# Design review: a minibinder for a putative pre-16S rRNA nuclease

The target is a putative pre-16S rRNA nuclease from Alcaligenaceae.

Target sequence: MKEIRYLAFDFGLKKIGVAVGDSLLRHARPLSTLISETKQRRFEQVEAILNEWQPDQVIVGLPLTLDGEEQAASMHARRFANQLHGRYGLEVILVEEQNSSMEAQQLIRHLKQVDARQARRFSDEDDAVAAAIILQRHLDGLTS

Starting binder sequence: SPPRWLRRFSPRDQALLKRALRRAERLARTNPDARRSVRRFARTPRHYSARELLTILQKIAEMQ

A model of the two together, with the target as the first chain:
Amino acid sequence: MKEIRYLAFDFGLKKIGVAVGDSLLRHARPLSTLISETKQRRFEQVEAILNEWQPDQVIVGLPLTLDGEEQAASMHARRFANQLHGRYGLEVILVEEQNSSMEAQQLIRHLKQVDARQARRFSDEDDAVAAAIILQRHLDGLTS
Amino acid sequence: SPPRWLRRFSPRDQALLKRALRRAERLARTNPDARRSVRRFARTPRHYSARELLTILQKIAEMQ
Repeated sequence: MKEIRYLAFDFGLKKIGVAVGDSLLRHARPLSTLISETKQRRFEQVEAILNEWQPDQVIVGLPLTLDGEEQAASMHARRFANQLHGRYGLEVILVEEQNSSMEAQQLIRHLKQVDARQARRFSDEDDAVAAAIILQRHLDGLTS
Repeated sequence: SPPRWLRRFSPRDQALLKRALRRAERLARTNPDARRSVRRFARTPRHYSARELLTILQKIAEMQ
């Protein structure tokens, strides 16, 4: 009955949303949004978060079209996942992104119940909230 | 002695968290998974509310 810690990334070329969660609480929470001018700065910020949290598994969102096809953003997300594996030896899981305003509202509502101060830092439009929705979908799929 | 991270919470929450922590630490003496979890959450307590930490500690104490 081992606890598993997760980090999730909503990858974009300019911004990366980050969320954290675990198999005990089973609730994802938004953590931060990384904004980088260069690829070097990007991976410095990613490495700092990985060192702080030491996750067991990493989730990367796979942004598909509404009819389930890959697009340029999907290829960027896959490349990012491969870089995480290659640079850090991490087990990376790709999770399809199908975000909705209902999922965002539910996640923020739960965060308000357990940590109102943190909930004030985020809106339903934040990349960190998008990362948390991706992670919450994975956590909701775990067997008890 | 109680850990410093408890000081940011109300006296009532501190009492609840101390009790839950003692239960989790008792299991951690003989259960490696519980021991790992206690250590891991103790590194990052500032990221969690009192309610979340209480839930975490209670679930750790229930590991088999």

Nothing here has been measured at the bench: every structure and every effect on binding is a prediction.

## The target's N-terminus and the E52–D56 stretch

Step 1 makes the change F41W+T44K in the binder's third helix. F41 rests against target E3, D22 and L24, while T44 hydrogen-bonds to target R5 and touches W53. The predicted outcome for binding is no real difference, so the starting design stays. W41 hydrogen-bonds to target E3 but leaves L24, and K44 forms a salt bridge with target E52. Binder R36 and R40 lose their salt bridges to target E3, so gains and losses may cancel.

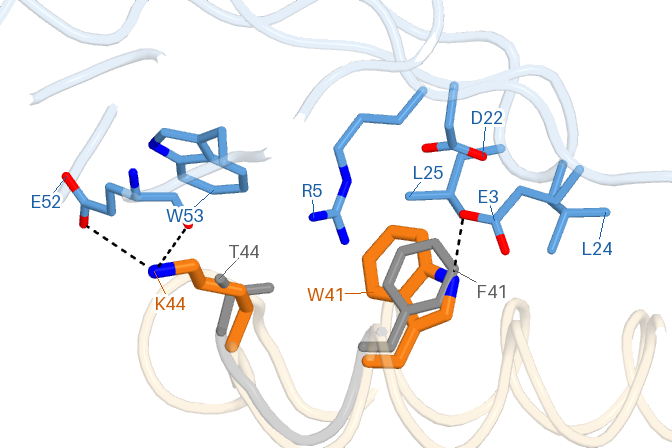
F41W+T44K beside target E3, D22, L24, E52 and W53, with old side chains in gray, new ones in orange and target residues in blue. Here and below, any dashes link polar atoms that lie close in one sampled model; the text goes by what most predictions agree on, which may be fewer bonds.

Step 2 tries I60R in the fourth helix, where the isoleucine only grazes target L24. Benchmarked against the best design so far, the variant ranks lower for predicted binding and is dropped. It cannot be placed reliably on the target, so there are no new contacts to read. A long, charged side chain may be a poor neighbour for that leucine.

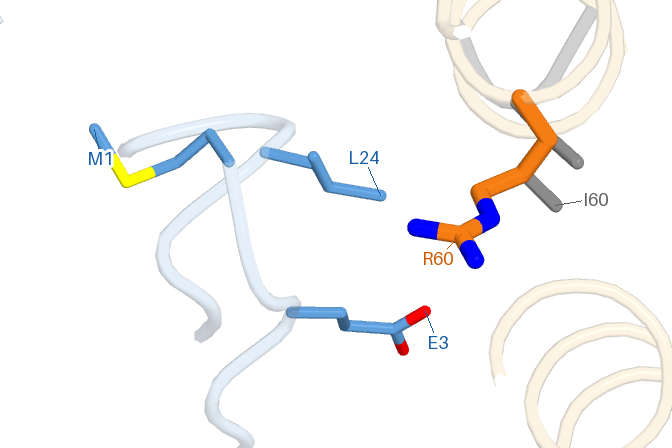
I60R with target M1, E3 and L24.

In step 3 the binder is changed by R36K+R51E. R36 forms salt bridges with target E3 and D56, bonds to the E3 backbone and lies near K2; R51 hydrogen-bonds to the backbone of target Q113. What follows for modelled binding is no net effect, and neither change is kept. K36 retains the bridge to target D56, while E51 makes no lasting contact. The lost interactions may be dispensable, or offset by a new bond from binder R43 to the target N51 backbone.

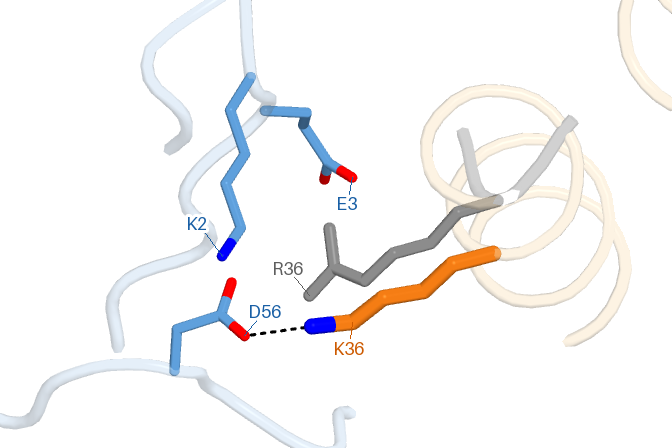
R36K with target K2, E3 and D56.

Step 4 is D33K, at a third-helix aspartate that lies against target K2. Once it is introduced, the design becomes a weaker binder in the prediction, so D33 stays. K33 has no stable partner, and binder F41 comes away from target E3 and D22. Repulsion between the new lysine and target K2 is a plausible cause.

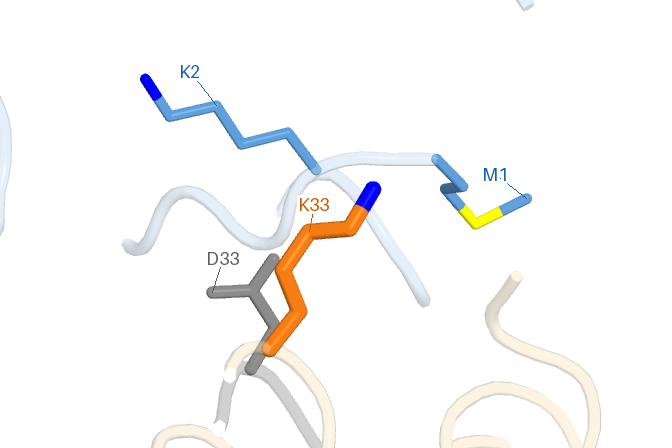
D33K with target M1 and K2.

Step 5 puts R40E on the binder, replacing a third-helix arginine that forms salt bridges with target E3 and D56, bonds to the Q54 backbone and lies along R5 despite their like charges. Computed binding is far down against the best design so far, and the change is discarded. No dependable bound arrangement emerges. Glutamate probably turns attraction to the target's acids into repulsion, and its carboxylate cannot donate the backbone hydrogen bond.

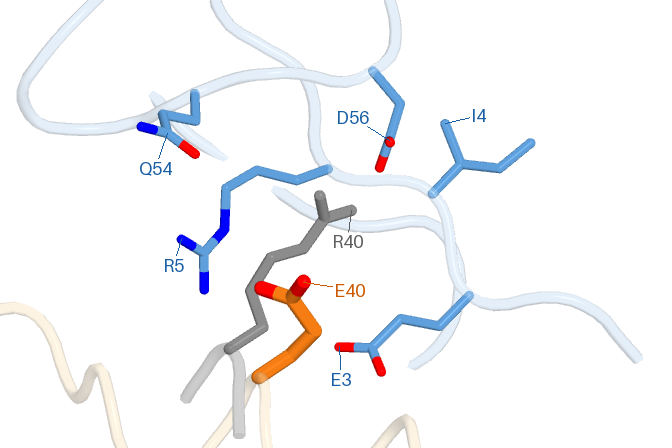
R40E with target E3, R5, Q54 and D56.

Step 6 evaluates V38I+H47Y in the third helix. V38 has no regular target contact; H47 hydrogen-bonds to target E52, touches W53 and bonds through its own backbone to R29. The predicted verdict is inconsequential, and the pair is not adopted. I38 stays out of contact. Y47 keeps target R29 and W53 and reaches L31, but lacks the E52 bond. Binder T44 and S49 also lose hydrogen bonds to the target, perhaps offsetting the added packing.

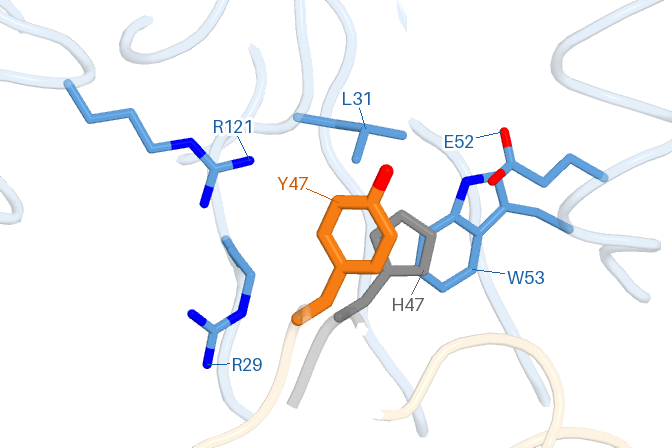
H47Y with target R29, L31, E52 and W53.

## Target V114 and the surface around E3, D22 and L24

Step 7 makes the change R51Y, removing the fourth-helix arginine that bonds to the target Q113 backbone. The expected outcome for binding is about the same, so R51 stays. The tyrosine leans on target V114 instead, and binder S37 loses its hydrogen bond to target E3. Position 51 appears to tolerate quite different side chains.

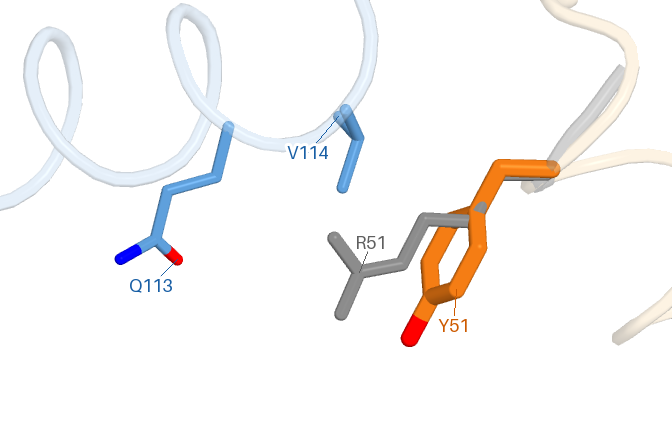
R51Y with target Q113 and V114.

Step 8 tries R40I, again replacing the arginine that engages target E3, R5, Q54 and D56. Compared with the best design so far, the variant ranks far lower for predicted binding and is set aside. Its placement on the target is uncertain. Since a neutral residue also fares badly here, repulsion alone seems an incomplete explanation: the site probably needs the arginine's charge, reach and hydrogen bonding.

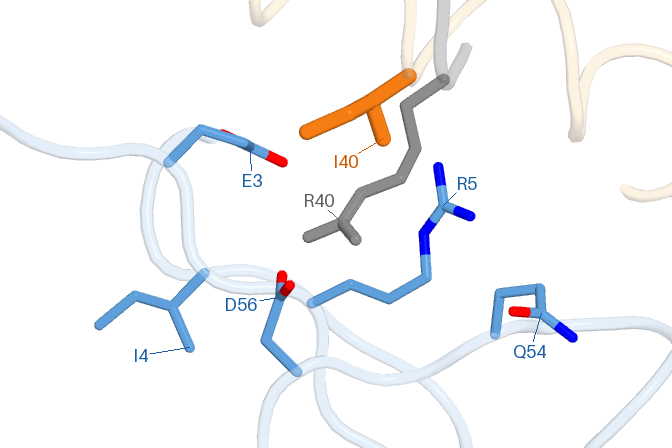
R40I with target E3, R5, Q54 and D56.

In step 9 the binder is changed by I56K, at a fourth-helix isoleucine resting on target L25. What follows for modelled binding is enhancement, and this becomes the best design so far. K56 still touches target L25 and adds a salt bridge to D22, although it comes near the like-charged R5. Binder I60 settles onto target L24, while binder R36, R40 and F41 give up interactions with target E3. Lysine likely suits this spot because its hydrocarbon stem covers the leucine while its tip reaches an acid.

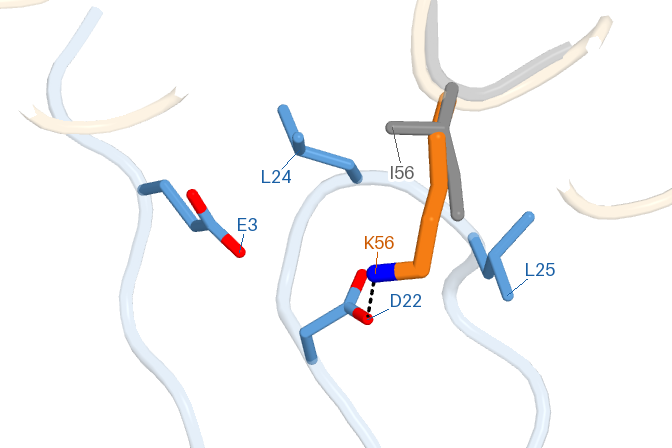
I56K with target E3, D22, L24 and L25.

Step 10 adds M63F near the binder's C-terminus, where the methionine only brushes target M1, E3 and L24. With it in place, the design is predicted to become a tighter binder, and the change is carried forward. F63 packs against target M1, K2, E3 and L24, though binder R36 loses its bond to the target E3 backbone. A broad, rigid ring probably fills this space better than a flexible methionine.

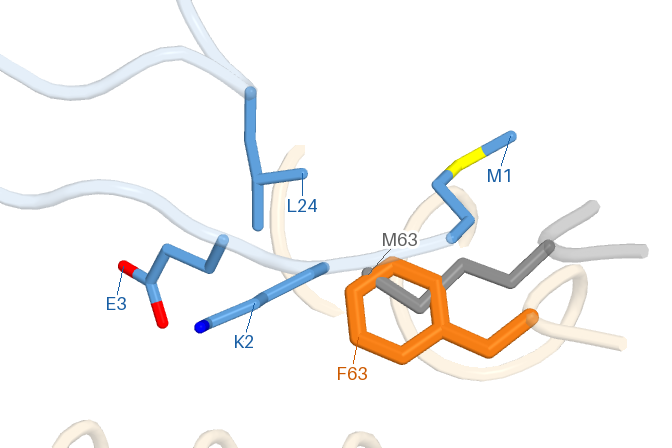
M63F with target M1, K2, E3 and L24.

## Around target E52 and W53

Step 11 evaluates L16E+H47Y. L16, in the second helix, has no persistent target contact, and H47 still engages target R29, E52 and W53. The computed verdict is beneficial, and both changes join the best design so far. E16 remains off the interface. Y47 keeps the backbone bond to target R29, lies against L31, E52 and W53, and this time also hydrogen-bonds to E52. That may explain the contrast with step 6, but the partner change and the background both differ, so neither change can take sole credit.

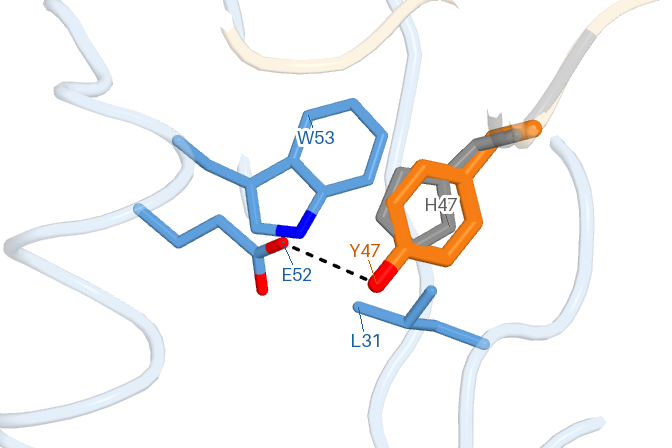
H47Y with target L31, E52 and W53.

Step 12 puts S49K on the binder, in the loop between the third and fourth helices, where the serine hydrogen-bonds to the target V114 backbone. Predicted binding is sharply down against the best design so far, so S49 stays. The variant has no trustworthy position on the target. Lysine is probably too long to reproduce the serine's close bond and may crowd the loop.

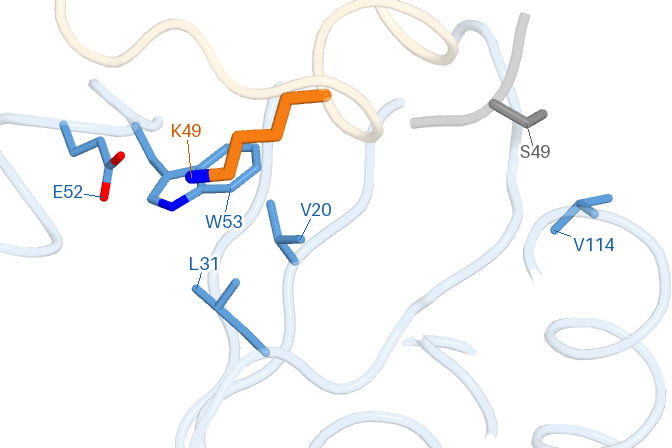
S49K laid onto the earlier design's pose, with target V20, L31, E52, W53 and V114.

Step 13 makes the change R46P, at a third-helix arginine that forms a salt bridge with target E52. The modelled outcome for binding is a decline, and the change is dropped. P46 does not engage the target, and binder R40 and R43 lose bonds to the target backbone, despite new contacts from binder D33, R36 and P45. The missing salt bridge is a likely cause, and a second proline after P45 may also distort the helix.

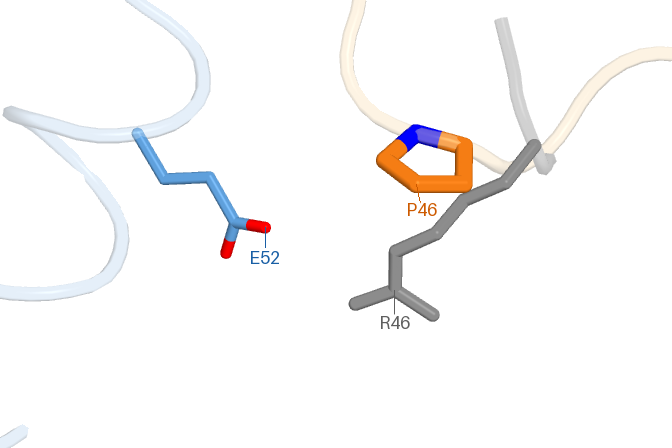
R46P with target E52.

Step 14 tries S1P+T44N. S1 has no settled target contact, while T44 now sits against target E52 and W53. Set against the best design so far, the variant ranks lower for predicted binding and is not kept. P1 stays out of contact, and N44 touches only target W53. Binder Y47 loses its hold on target E52, and binder R40 its bond to target Q54. Asparagine may fit less well than the branched threonine, though its effect is not separated from that of S1P.

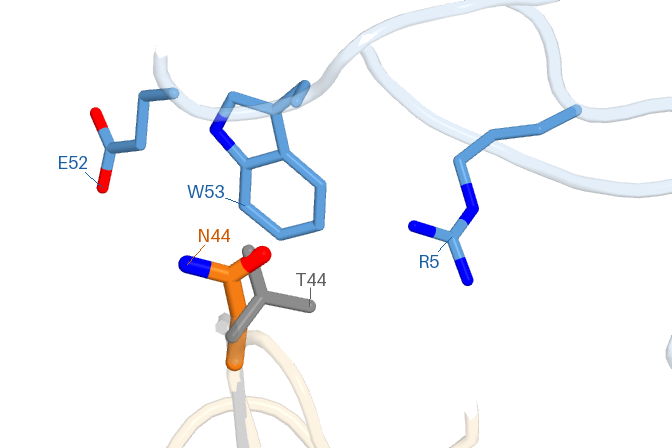
T44N with target R5, E52 and W53.

## Target D22 and the margins of the interface

In step 15 the binder is changed by K56N. The lysine at this point bridges to target E3 and D22 and rests on L25, near R5. What follows for computed binding is severe impairment, so K56 stays. N56 still touches target L25 but forms no salt bridge; binder R40 loses its bonds to the target backbone, and binder Y48 leaves target R29. Isoleucine, lysine and asparagine all reach L25, which suggests that lysine's advantage is carrying a positive charge to the acids.

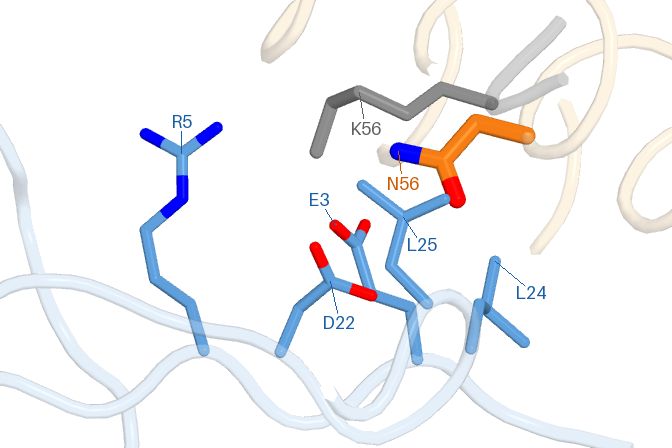
K56N with target E3, R5, D22 and L25.

Step 16 is A28G+E62Q, at second- and fourth-helix positions with no sustained target contact. Once the pair is introduced, the design is expected to bind neither more tightly nor more weakly, and it is not adopted. Neither new residue engages the target. Binder S49 and binder E52 lose their contacts with target V114 at no evident cost, which hints that step 12 involves more than a lost hydrogen bond.

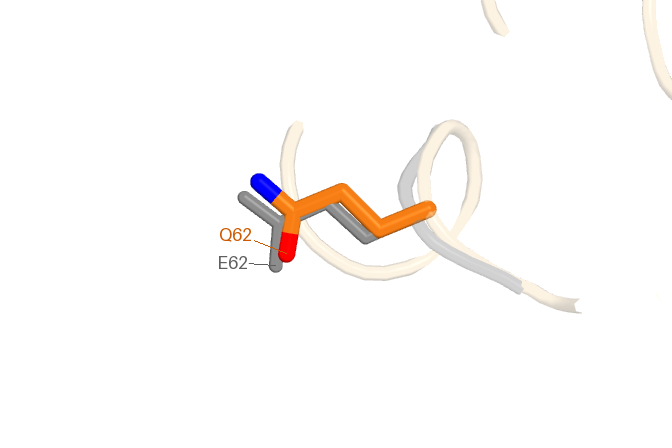
E62Q, with no target residue close enough to be drawn.

Step 17 puts P45A on the binder, at a third-helix proline that has no consistent target partner. Predicted binding is flat against the best design so far, and P45 stays. Alanine makes no lasting contact either, and binder R43 loses its bond to the target E52 backbone. The proline's rigidity appears unnecessary here.

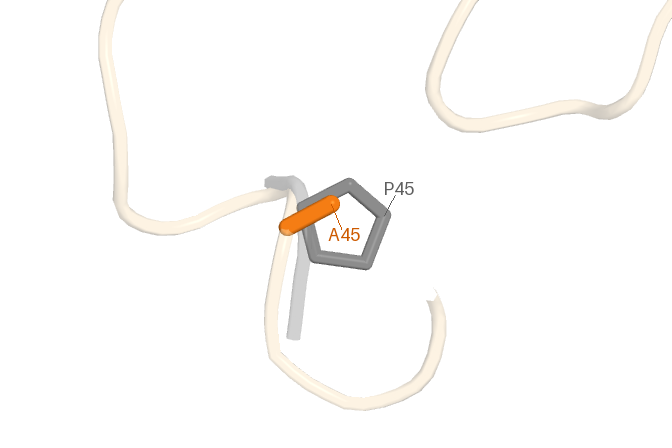
P45A, with no target residue near enough to show.

Step 18 evaluates K18R+R36K. K18, in the second helix, does not engage the target, and R36 now holds only its salt bridge to target D56. The modelled verdict is inconsequential, and the pair is not kept. R18 finds no partner, while K36 preserves the bridge, as in step 3. Binder R40 loses its bond to the target E3 backbone, but either basic residue seems adequate at position 36.

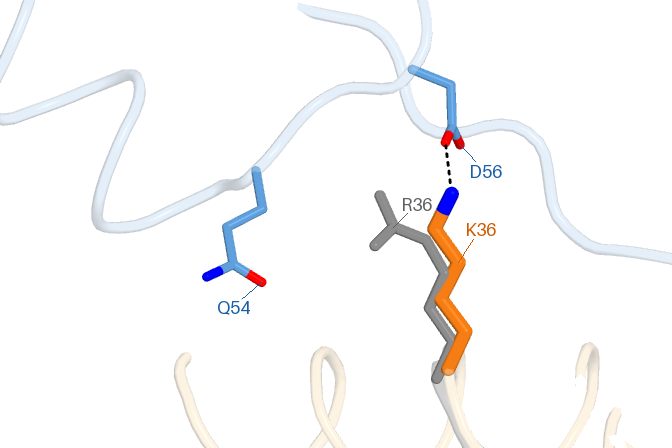
R36K with target Q54 and D56.

Step 19 makes the change K18R alone, at the same lysine outside the interface. The predicted outcome for binding is essentially no difference, and K18 stays. The arginine again makes no stable contact, so it is unlikely to have masked an effect of R36K in step 18.

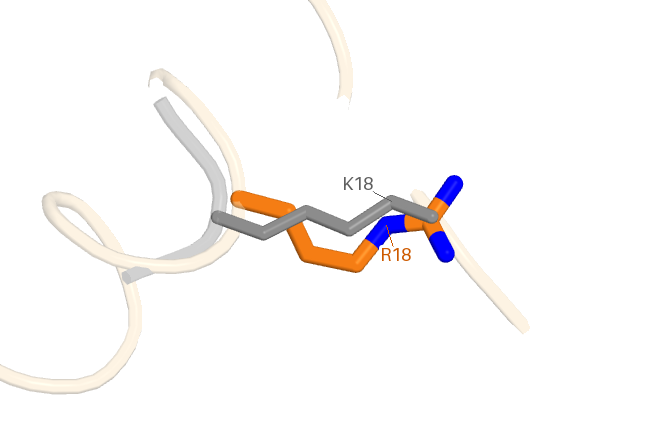
K18R, with no target residue within drawing range.

## The whole interface

The best design overall comes from step 11 and carries L16E+H47Y+I56K+M63F. It ranks far above the starting design for predicted binding, and its interface is modelled with confidence.

Its sequence: SPPRWLRRFSPRDQAELKRALRRAERLARTNPDARRSVRRFARTPRYYSARELLTKLQKIAEFQ

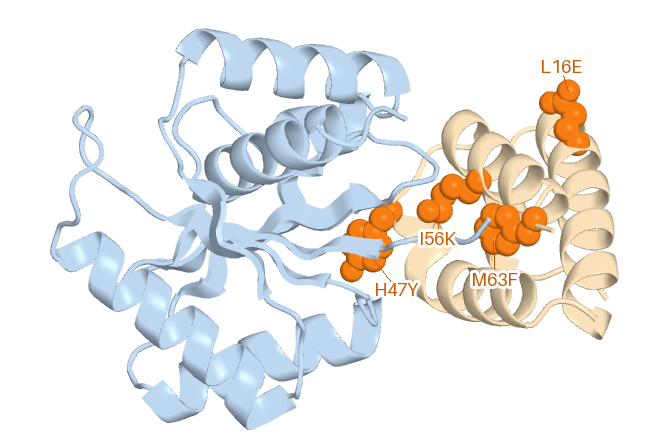
The whole complex, with the target in pale blue, the binder in pale orange and the side chains of L16E+H47Y+I56K+M63F as orange spheres.

The predictions favor long, positively charged side chains facing the target's acids. Binder R40 pairs with target E3 and D56, and binder K56 with target E3 and D22; replacing either is very costly in every case tried. Binder R46 adds a bridge to target E52, and either arginine or lysine at binder position 36 can serve target D56.

They also favor packing around those charges. Phenylalanine at binder position 63 covers the target's N-terminus and L24, with binder I60 alongside and binder Y48 over target L25 and W53. Tyrosine at binder position 47 spans target L31, E52 and W53, although its predicted gain appears only together with L16E. Compact T44 and small S49 are worth keeping on the binder.

Positive charge is not favored everywhere: binder D33K, I60R and especially S49K all lower predicted binding. The predictions also argue against glutamate or isoleucine at binder position 40, proline at 46, asparagine at 56 and, less certainly, asparagine at 44. The changes tried at binder positions 18, 45 and 51 make little predicted difference, as do those at 28, 38, 41 and 62, which are tested only in pairs.